Interviewer: The surface this binder covers is formed by two helices and neighbouring loops of a bacterial DUF4180 domain-containing protein. The binder is a 94-residue minibinder.

The target sequence is: MTLERSIIIAAEQALSIHSRGDIADAVGASFGSDGLVVTEDDVSKDFFVLSTGLAGELFQKFTNYRIPVAVVIKDFSSYGERFAELAREHATHPSVRFVHSTADAVEWLTSRSPA

The starting design is: QKKKLKSFKILKKFLRFFREFRFDFSGNEEEVEEQLKELKKHFKDFKKEFLELEKNGDLTPEERKELNRIYDQATDIYLDYALEYREYKKKKKQ

Co-folded model of the target and the binder:
Amino acid sequence: MTLERSIIIAAEQALSIHSRGDIADAVGASFGSDGLVVTEDDVSKDFFVLSTGLAGELFQKFTNYRIPVAVVIKDFSSYGERFAELAREHATHPSVRFVHSTADAVEWLTSRSPA
Amino acid sequence: QKKKLKSFKILKKFLRFFREFRFDFSGNEEEVEEQLKELKKHFKDFKKEFLELEKNGDLTPEERKELNRIYDQATDIYLDYALEYREYKKKKKQ
Repeated sequence: MTLERSIIIAAEQALSIHSRGDIADAVGASFGSDGLVVTEDDVSKDFFVLSTGLAGELFQKFTNYRIPVAVVIKDFSSYGERFAELAREHATHPSVRFVHSTADAVEWLTSRSPA
Repeated sequence: QKKKLKSFKILKKFLRFFREFRFDFSGNEEEVEEQLKELKKHFKDFKKEFLELEKNGDLTPEERKELNRIYDQATDIYLDYALEYREYKKKKKQ
């Protein structure tokens, strides 16, 4: 039922982020959920290149539609210092977070549900 | 050059469609669902044209900025309609 709202795991829904059009699809699929979990395996390498705008658009769209999203990255430094800085800036953000494991992502998204 | 201009015209035609689209909720659920299917089809076709131009259009910085503006506007309008449909479905359950 809708009272048992669920967290969307991108891989389980065959969602990936390779282009900007994929972000719109991910937002649409996440309406009404408790949030979306995306891992580094679900995104193209362009996601980690800030000048492509993919990470920025992900944040903008999910924030605009008030859907929390957790991006799971084992080691923020794996994709360069510029990306690591962005990830650290969003480590405690209220709606868009970078975390180090799926367990951390689910824990955070579950803790939000009393709102 | 002429292909690039044609593609921008096509994308702007899609944007006009999204701006002029309106749900008609007065019919039955099946009729409203058909409207959503039409909207989704137009957005899928829009994304295809956008991706082709983005990858193959040899765009100047000014043209890339315009392309991004068209894409952002169309995407936001589409997502607002998707949310509107979801709100319609929630009211139907009540």

How do they meet?

Designer: Every structure and binding effect I describe is computed, not measured. One target helix presents Arg20, Gly21, Ala24, Asp25 and Val27, the other Glu57, Lys61 and Tyr65, while Ser19 and Phe31 lie in loops. The binder lays its second and third helices over this patch.

Interviewer: The first round puts tyrosine in place of the binder's Phe43 and leucine in place of Glu54. How does it fare against the start?

Designer: It is predicted to fare worse. Both sit on the second helix, where Phe43 rests against the target's Ala24 and Glu54 grazes its Arg20. The variant cannot be placed reliably on the target, so its contacts are unknown, and neither swap can be singled out. The start remains the working design, on which the next swaps are made.

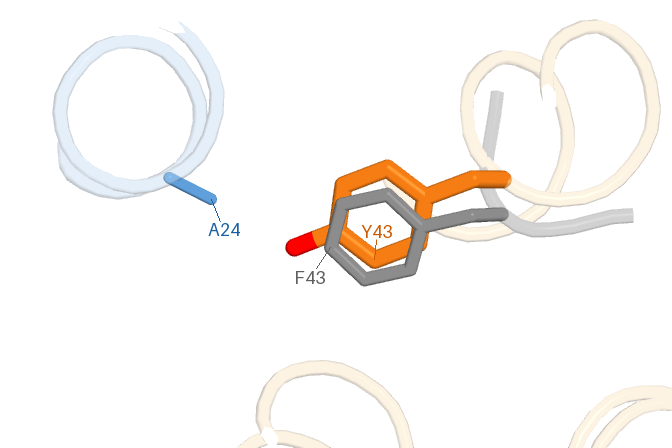
Tyrosine in place of Phe43 beside the target's Ala24, with the old side chain gray, the new one orange and target residues blue. Only one of the repeated predictions is pictured each time, with dashes for its possible hydrogen bonds; only those that persist from model to model count as bonds in the text.

Interviewer: What is expected of methionine in place of Leu79 and tyrosine in place of Lys93?

Designer: Binding is likely to be severely impaired. On the third helix, Leu79 nestles against the target's Val27 and Tyr65, while Lys93 has no lasting contact. No dependable binding arrangement emerges afterwards. Location makes the methionine the likelier cause, though the pair cannot prove it.

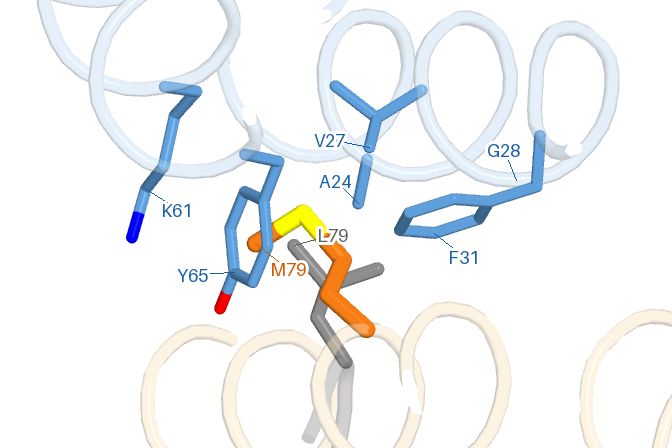
Methionine in place of Leu79, with the target's Val27, Phe31 and Tyr65.

Interviewer: How does glutamine in place of Ala82 alter recognition of the target?

Designer: Predicted recognition is about unchanged. Either side chain at this third-helix position lies against the target's Phe31, so the added length and amide seem to offer little. Alanine stays.

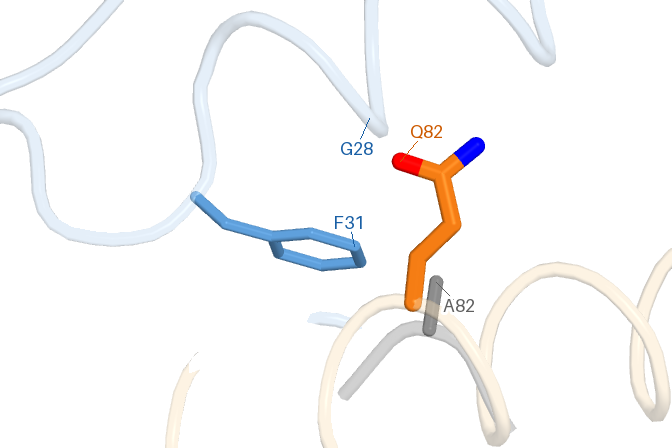
Glutamine in place of Ala82, near the target's Gly28 and Phe31.

Interviewer: Might alanine in place of Leu79 make it bind more poorly?

Designer: Yes, much poorer binding is expected. The variant has no convincing fit, and here a single swap is responsible. I infer that alanine's methyl group is too short to cover the nonpolar surface that leucine reaches on the target's Val27 and Tyr65.

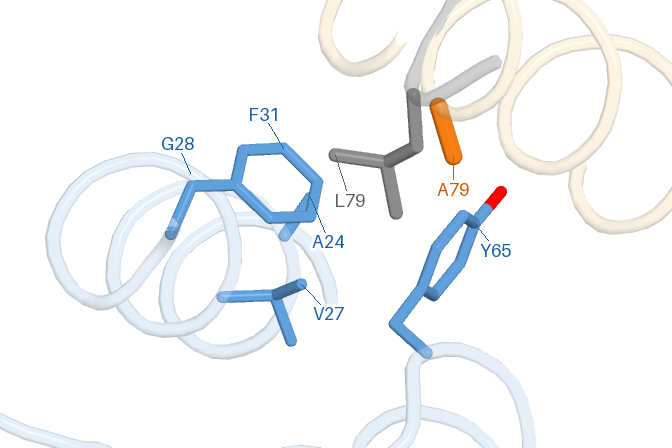
Alanine in place of Leu79, laid onto the earlier design's pose near the target's Val27 and Tyr65.

Interviewer: How does the binder fare with glutamate in place of Asp72 and tyrosine in place of Leu79?

Designer: Far worse, by prediction. Asp72, on the third helix, forms a salt bridge with the target's Arg20, close to the target's similarly charged Glu57. A longer acid could upset that balance, and tyrosine could be too bulky for leucine's spot. With no trustworthy placement, both remain guesses.

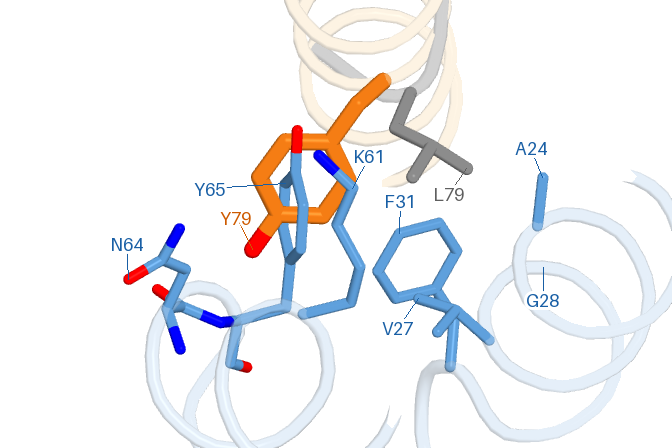
Tyrosine in place of Leu79, laid onto the earlier design's pose near the target's Val27, Lys61 and Tyr65.

Interviewer: What is the outlook for lysine in place of Glu30, leucine in place of Phe46 and glutamine in place of Tyr71?

Designer: Binding is likely comparable to the working design's. The first two positions, on the second helix, make no persistent contact before or after. Tyr71, on the third, leans on the target's Arg20 and hydrogen-bonds to the backbone there and at Gly21. Glutamine still touches that arginine but loses the bonds.

Elsewhere, the binder's Lys47 and Asp72 gain salt bridges to the target's Asp22 and Lys61 respectively, and the binder's Thr75 meets the target's Ala24. These gains may offset the loss. The swaps are not kept.

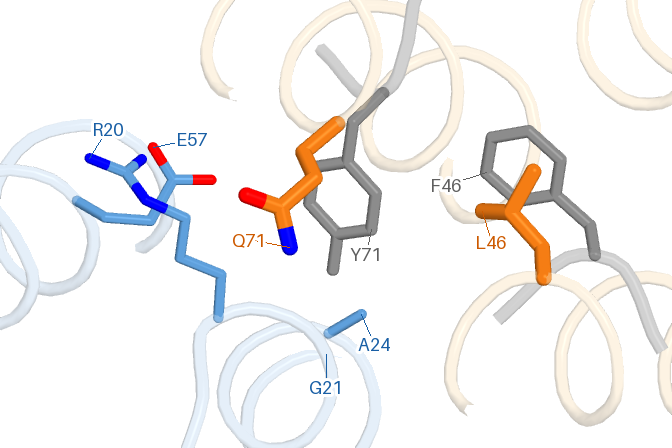
Glutamine in place of Tyr71 and leucine in place of Phe46, with the target's Arg20, Gly21, Ala24 and Glu57.

Interviewer: What happens to recognition with alanine in place of both Gly57 and Glu84 on the binder?

Designer: Modelled recognition improves. Position 57 is in a loop and 84 on the third helix, and neither steadily touches the target before or after, so contacts don't explain it. Alanine restricts the backbone more than glycine and suits helices, so it may steady the binder's fold. Both swaps enter the working design.

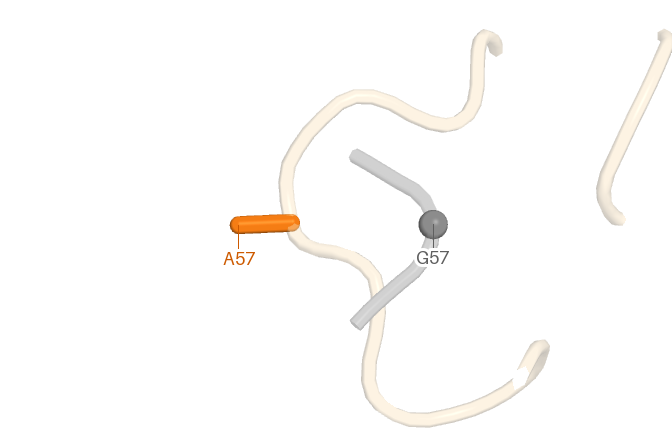
Alanine in place of Gly57, with the old binder laid onto the new pose and no target residue near enough to draw.

Interviewer: Might binding be poorer with histidine in place of Phe50, serine in place of Asp72 and glutamate in place of Asp80?

Designer: Yes, it is expected to be far poorer. Phe50, on the second helix, lies against the target's Arg20, whose charge the binder's Asp72 pairs with. Asp80, on the third helix, hydrogen-bonds to the target's Tyr65. The variant finds no clear position. A more polar ring and a missing charge could loosen the hold on the arginine, but the three effects cannot be separated.

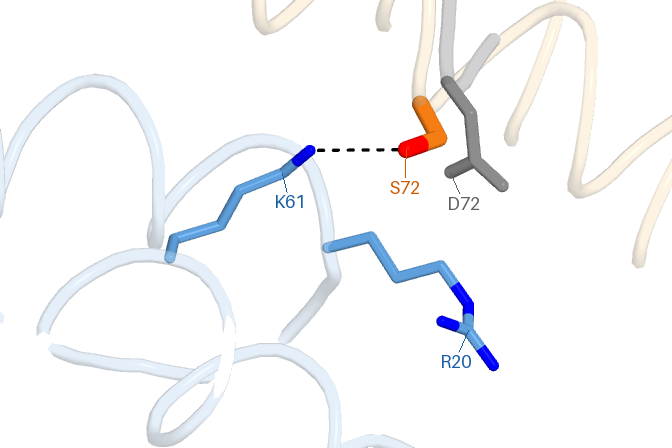
Serine in place of Asp72, with the target's Arg20 and Lys61.

Interviewer: How does it fare with tryptophan in place of Glu54, histidine in place of Tyr71 and lysine in place of Leu83?

Designer: It fares much worse in the prediction. Beforehand, Glu54 skims the target's Arg20, Tyr71 bonds to the target's backbone, and Leu83, on the third helix, touches the target's Phe31 and Tyr65. Afterwards the complex is too uncertain to read. Since glutamine at 71 is tolerated in an earlier combination, losing tyrosine's bonds may not be the whole explanation.

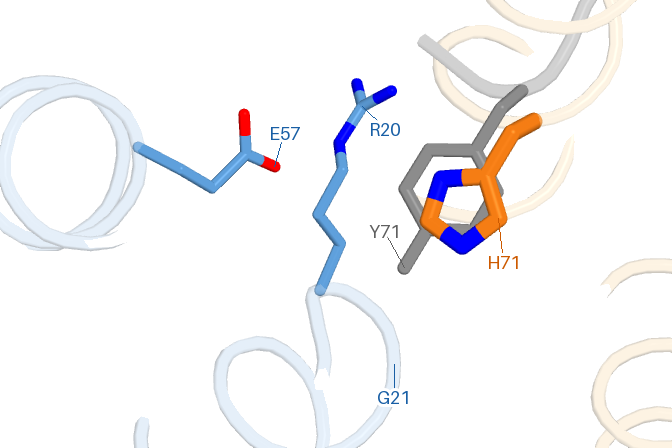
Histidine in place of Tyr71, with the target's Arg20, Gly21 and Glu57.

Interviewer: What should follow from methionine in place of Leu51, leucine in place of Asn68 and aspartate in place of Leu79?

Designer: Binding is likely to be greatly impaired. Leu51, on the second helix, touches the target's Ser19, and Asn68, on the third, hydrogen-bonds to its Arg20. Leu79 here covers the target's Ala24, Val27 and Tyr65. The new contacts are unresolved, but leucine's side chain cannot hydrogen-bond, and burying aspartate against nonpolar groups is generally costly. Either could contribute.

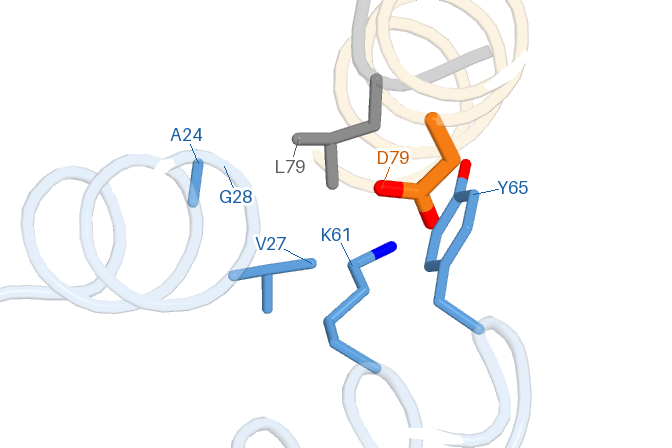
Aspartate in place of Leu79, laid onto the earlier design's pose near the target's Ala24, Val27 and Tyr65.

Interviewer: How is recognition altered by aspartate in place of Asn68 and arginine in place of Asp80?

Designer: Computed recognition worsens. At position 68, the hydrogen bond to the target's Arg20 becomes a salt bridge. At 80, the hydrogen bond to the target's Tyr65 gives way to a glancing touch. Arginine cannot accept a bond from a tyrosine hydroxyl as aspartate can, which may account for the decline. Neither swap is kept.

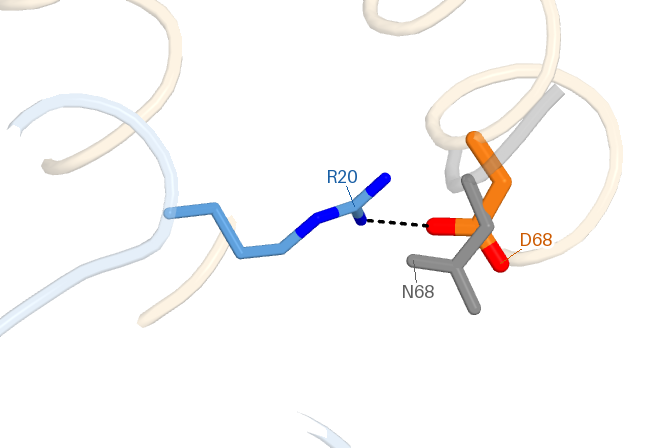
Aspartate in place of Asn68, beside the target's Arg20.

Interviewer: Might arginine in place of Leu83 give poorer binding?

Designer: No, it is expected to bind better. Arginine meets the target's Phe31 and Tyr65 just as leucine does, so the partners alone don't explain the gain. Its flat, positively charged tip may interact well with those aromatic rings. It joins the working design.

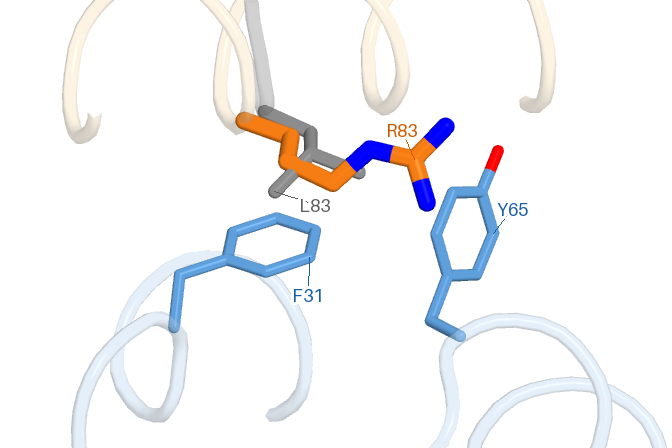
Arginine in place of Leu83, with the target's Phe31 and Tyr65.

Interviewer: How does the design fare with glutamine in place of Ala82 and alanine in place of Arg83?

Designer: It is predicted to fare worse. Both positions still touch the target's Phe31, but Ala83 falls short of its Tyr65. Glutamine alone makes little difference in the starting design, which points towards the shortening at 83, although the neighbours may influence each other. Arg83 stays in the working design.

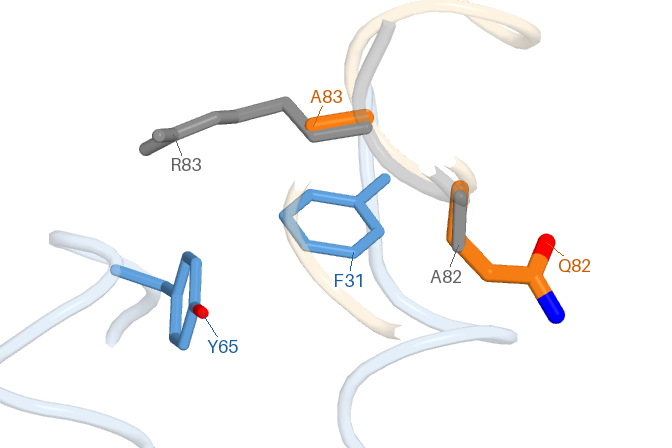
Alanine in place of Arg83 and glutamine in place of Ala82, with the target's Phe31 and Tyr65.

Interviewer: What is expected of aspartate in place of Asn68 on its own?

Designer: Binding is likely comparable. The hydrogen bond to the target's Arg20 again becomes a salt bridge, and the binder's Leu79 picks up a contact with the target's Phe31. The charge pair may only repay the cost of shedding water. This also suggests that arginine at 80 is the trouble in the earlier pairing. Asn68 stays.

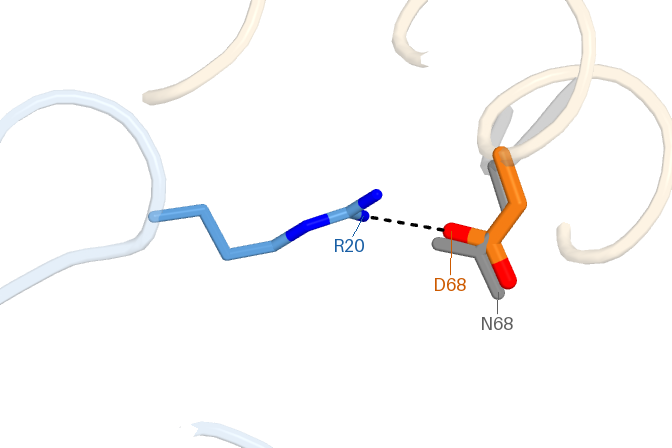
Aspartate in place of Asn68, with the target's Arg20.

Interviewer: How does recognition change with glutamate in place of Leu51 and alanine in place of both Arg83 and Arg86?

Designer: Predicted recognition improves. Leu51 only brushes the target's Ser19 in the working design, whereas glutamate hydrogen-bonds to it. On the third helix, both alanines still touch the target's Phe31, though position 83 loses the target's Tyr65 and 86 loses a hydrogen bond to that phenylalanine's backbone.

The new bond may outweigh those losses, or removing two nearby positive charges may ease repulsion along the helix. No swap can take the credit alone, and all three are carried forward.

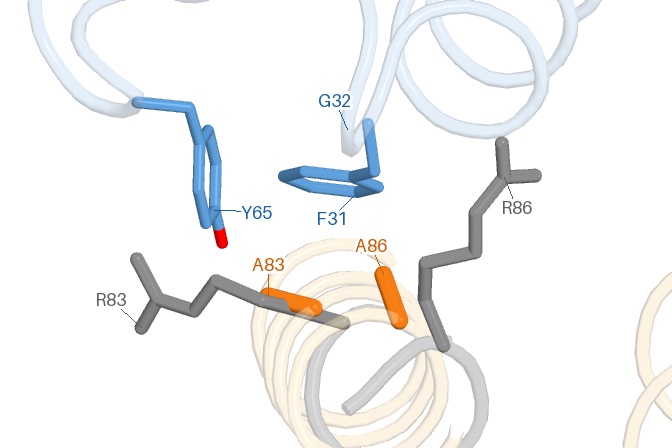
Alanine in place of Arg86 and Arg83, with the target's Phe31, Gly32 and Tyr65.

Interviewer: Might it bind more poorly with aspartate in place of Glu54 and phenylalanine in place of Leu79?

Designer: Yes, far poorer binding is expected. The shorter acid loses a faint contact with the target's Arg20. Phenylalanine keeps the target's Val27 and Tyr65 and adds its Ala24 and Phe31, but touching more need not mean fitting better. I suspect the ring crowds the site, though this round doesn't isolate it. Both swaps are dropped.

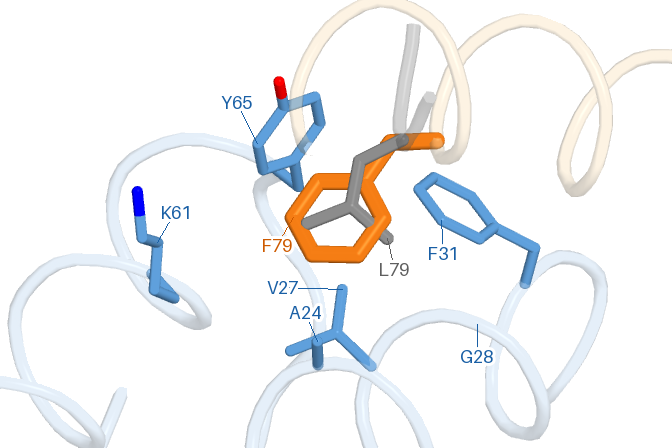
Phenylalanine in place of Leu79, among the target's Ala24, Val27, Phe31 and Tyr65.

Interviewer: Which design comes out best overall?

Designer: The one with glutamate in place of Leu51 and alanine in place of Gly57, Leu83, Glu84 and Arg86. It is predicted to bind far better than the start, with a confidently modelled interface.

Its sequence is: QKKKLKSFKILKKFLRFFREFRFDFSGNEEEVEEQLKELKKHFKDFKKEFEELEKNADLTPEERKELNRIYDQATDIYLDYAAAYAEYKKKKKQ

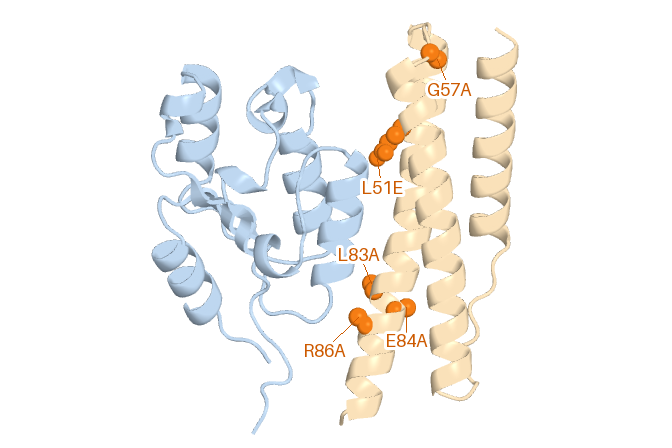
The whole final complex, with the target pale blue, the binder pale orange and side chains that differ from the start as orange spheres.

Interviewer: What does this target want from a binder?

Designer: Most clearly, the predictions favor a medium-sized, branched, nonpolar side chain at binder position 79, against the target's Val27 and Tyr65. Every variant lacking that leucine does far worse, although only alanine is tried alone.

Around the target's Arg20, the favored design keeps the aromatic Phe50 and Tyr71, the acidic Asp72, and a hydrogen-bond acceptor at 68, where asparagine and aspartate serve about equally. It also keeps Phe43 against the target's Ala24 and Asp80 bonded to its Tyr65. The binder's Lys47 and Asp76 pair with the target's Asp25 and Lys61, but no round varies them.

Towards the edges, the predictions favor glutamate at 51, reaching the target's Ser19, together with alanines at 83 and 86 against its Phe31. They also favor the alanine pair at binder positions 57 and 84, outside the interface. They argue against shrinking Leu79 and, less certainly, against bulk or charge there, arginine at 80, or changing several partners of the target's Arg20 at once.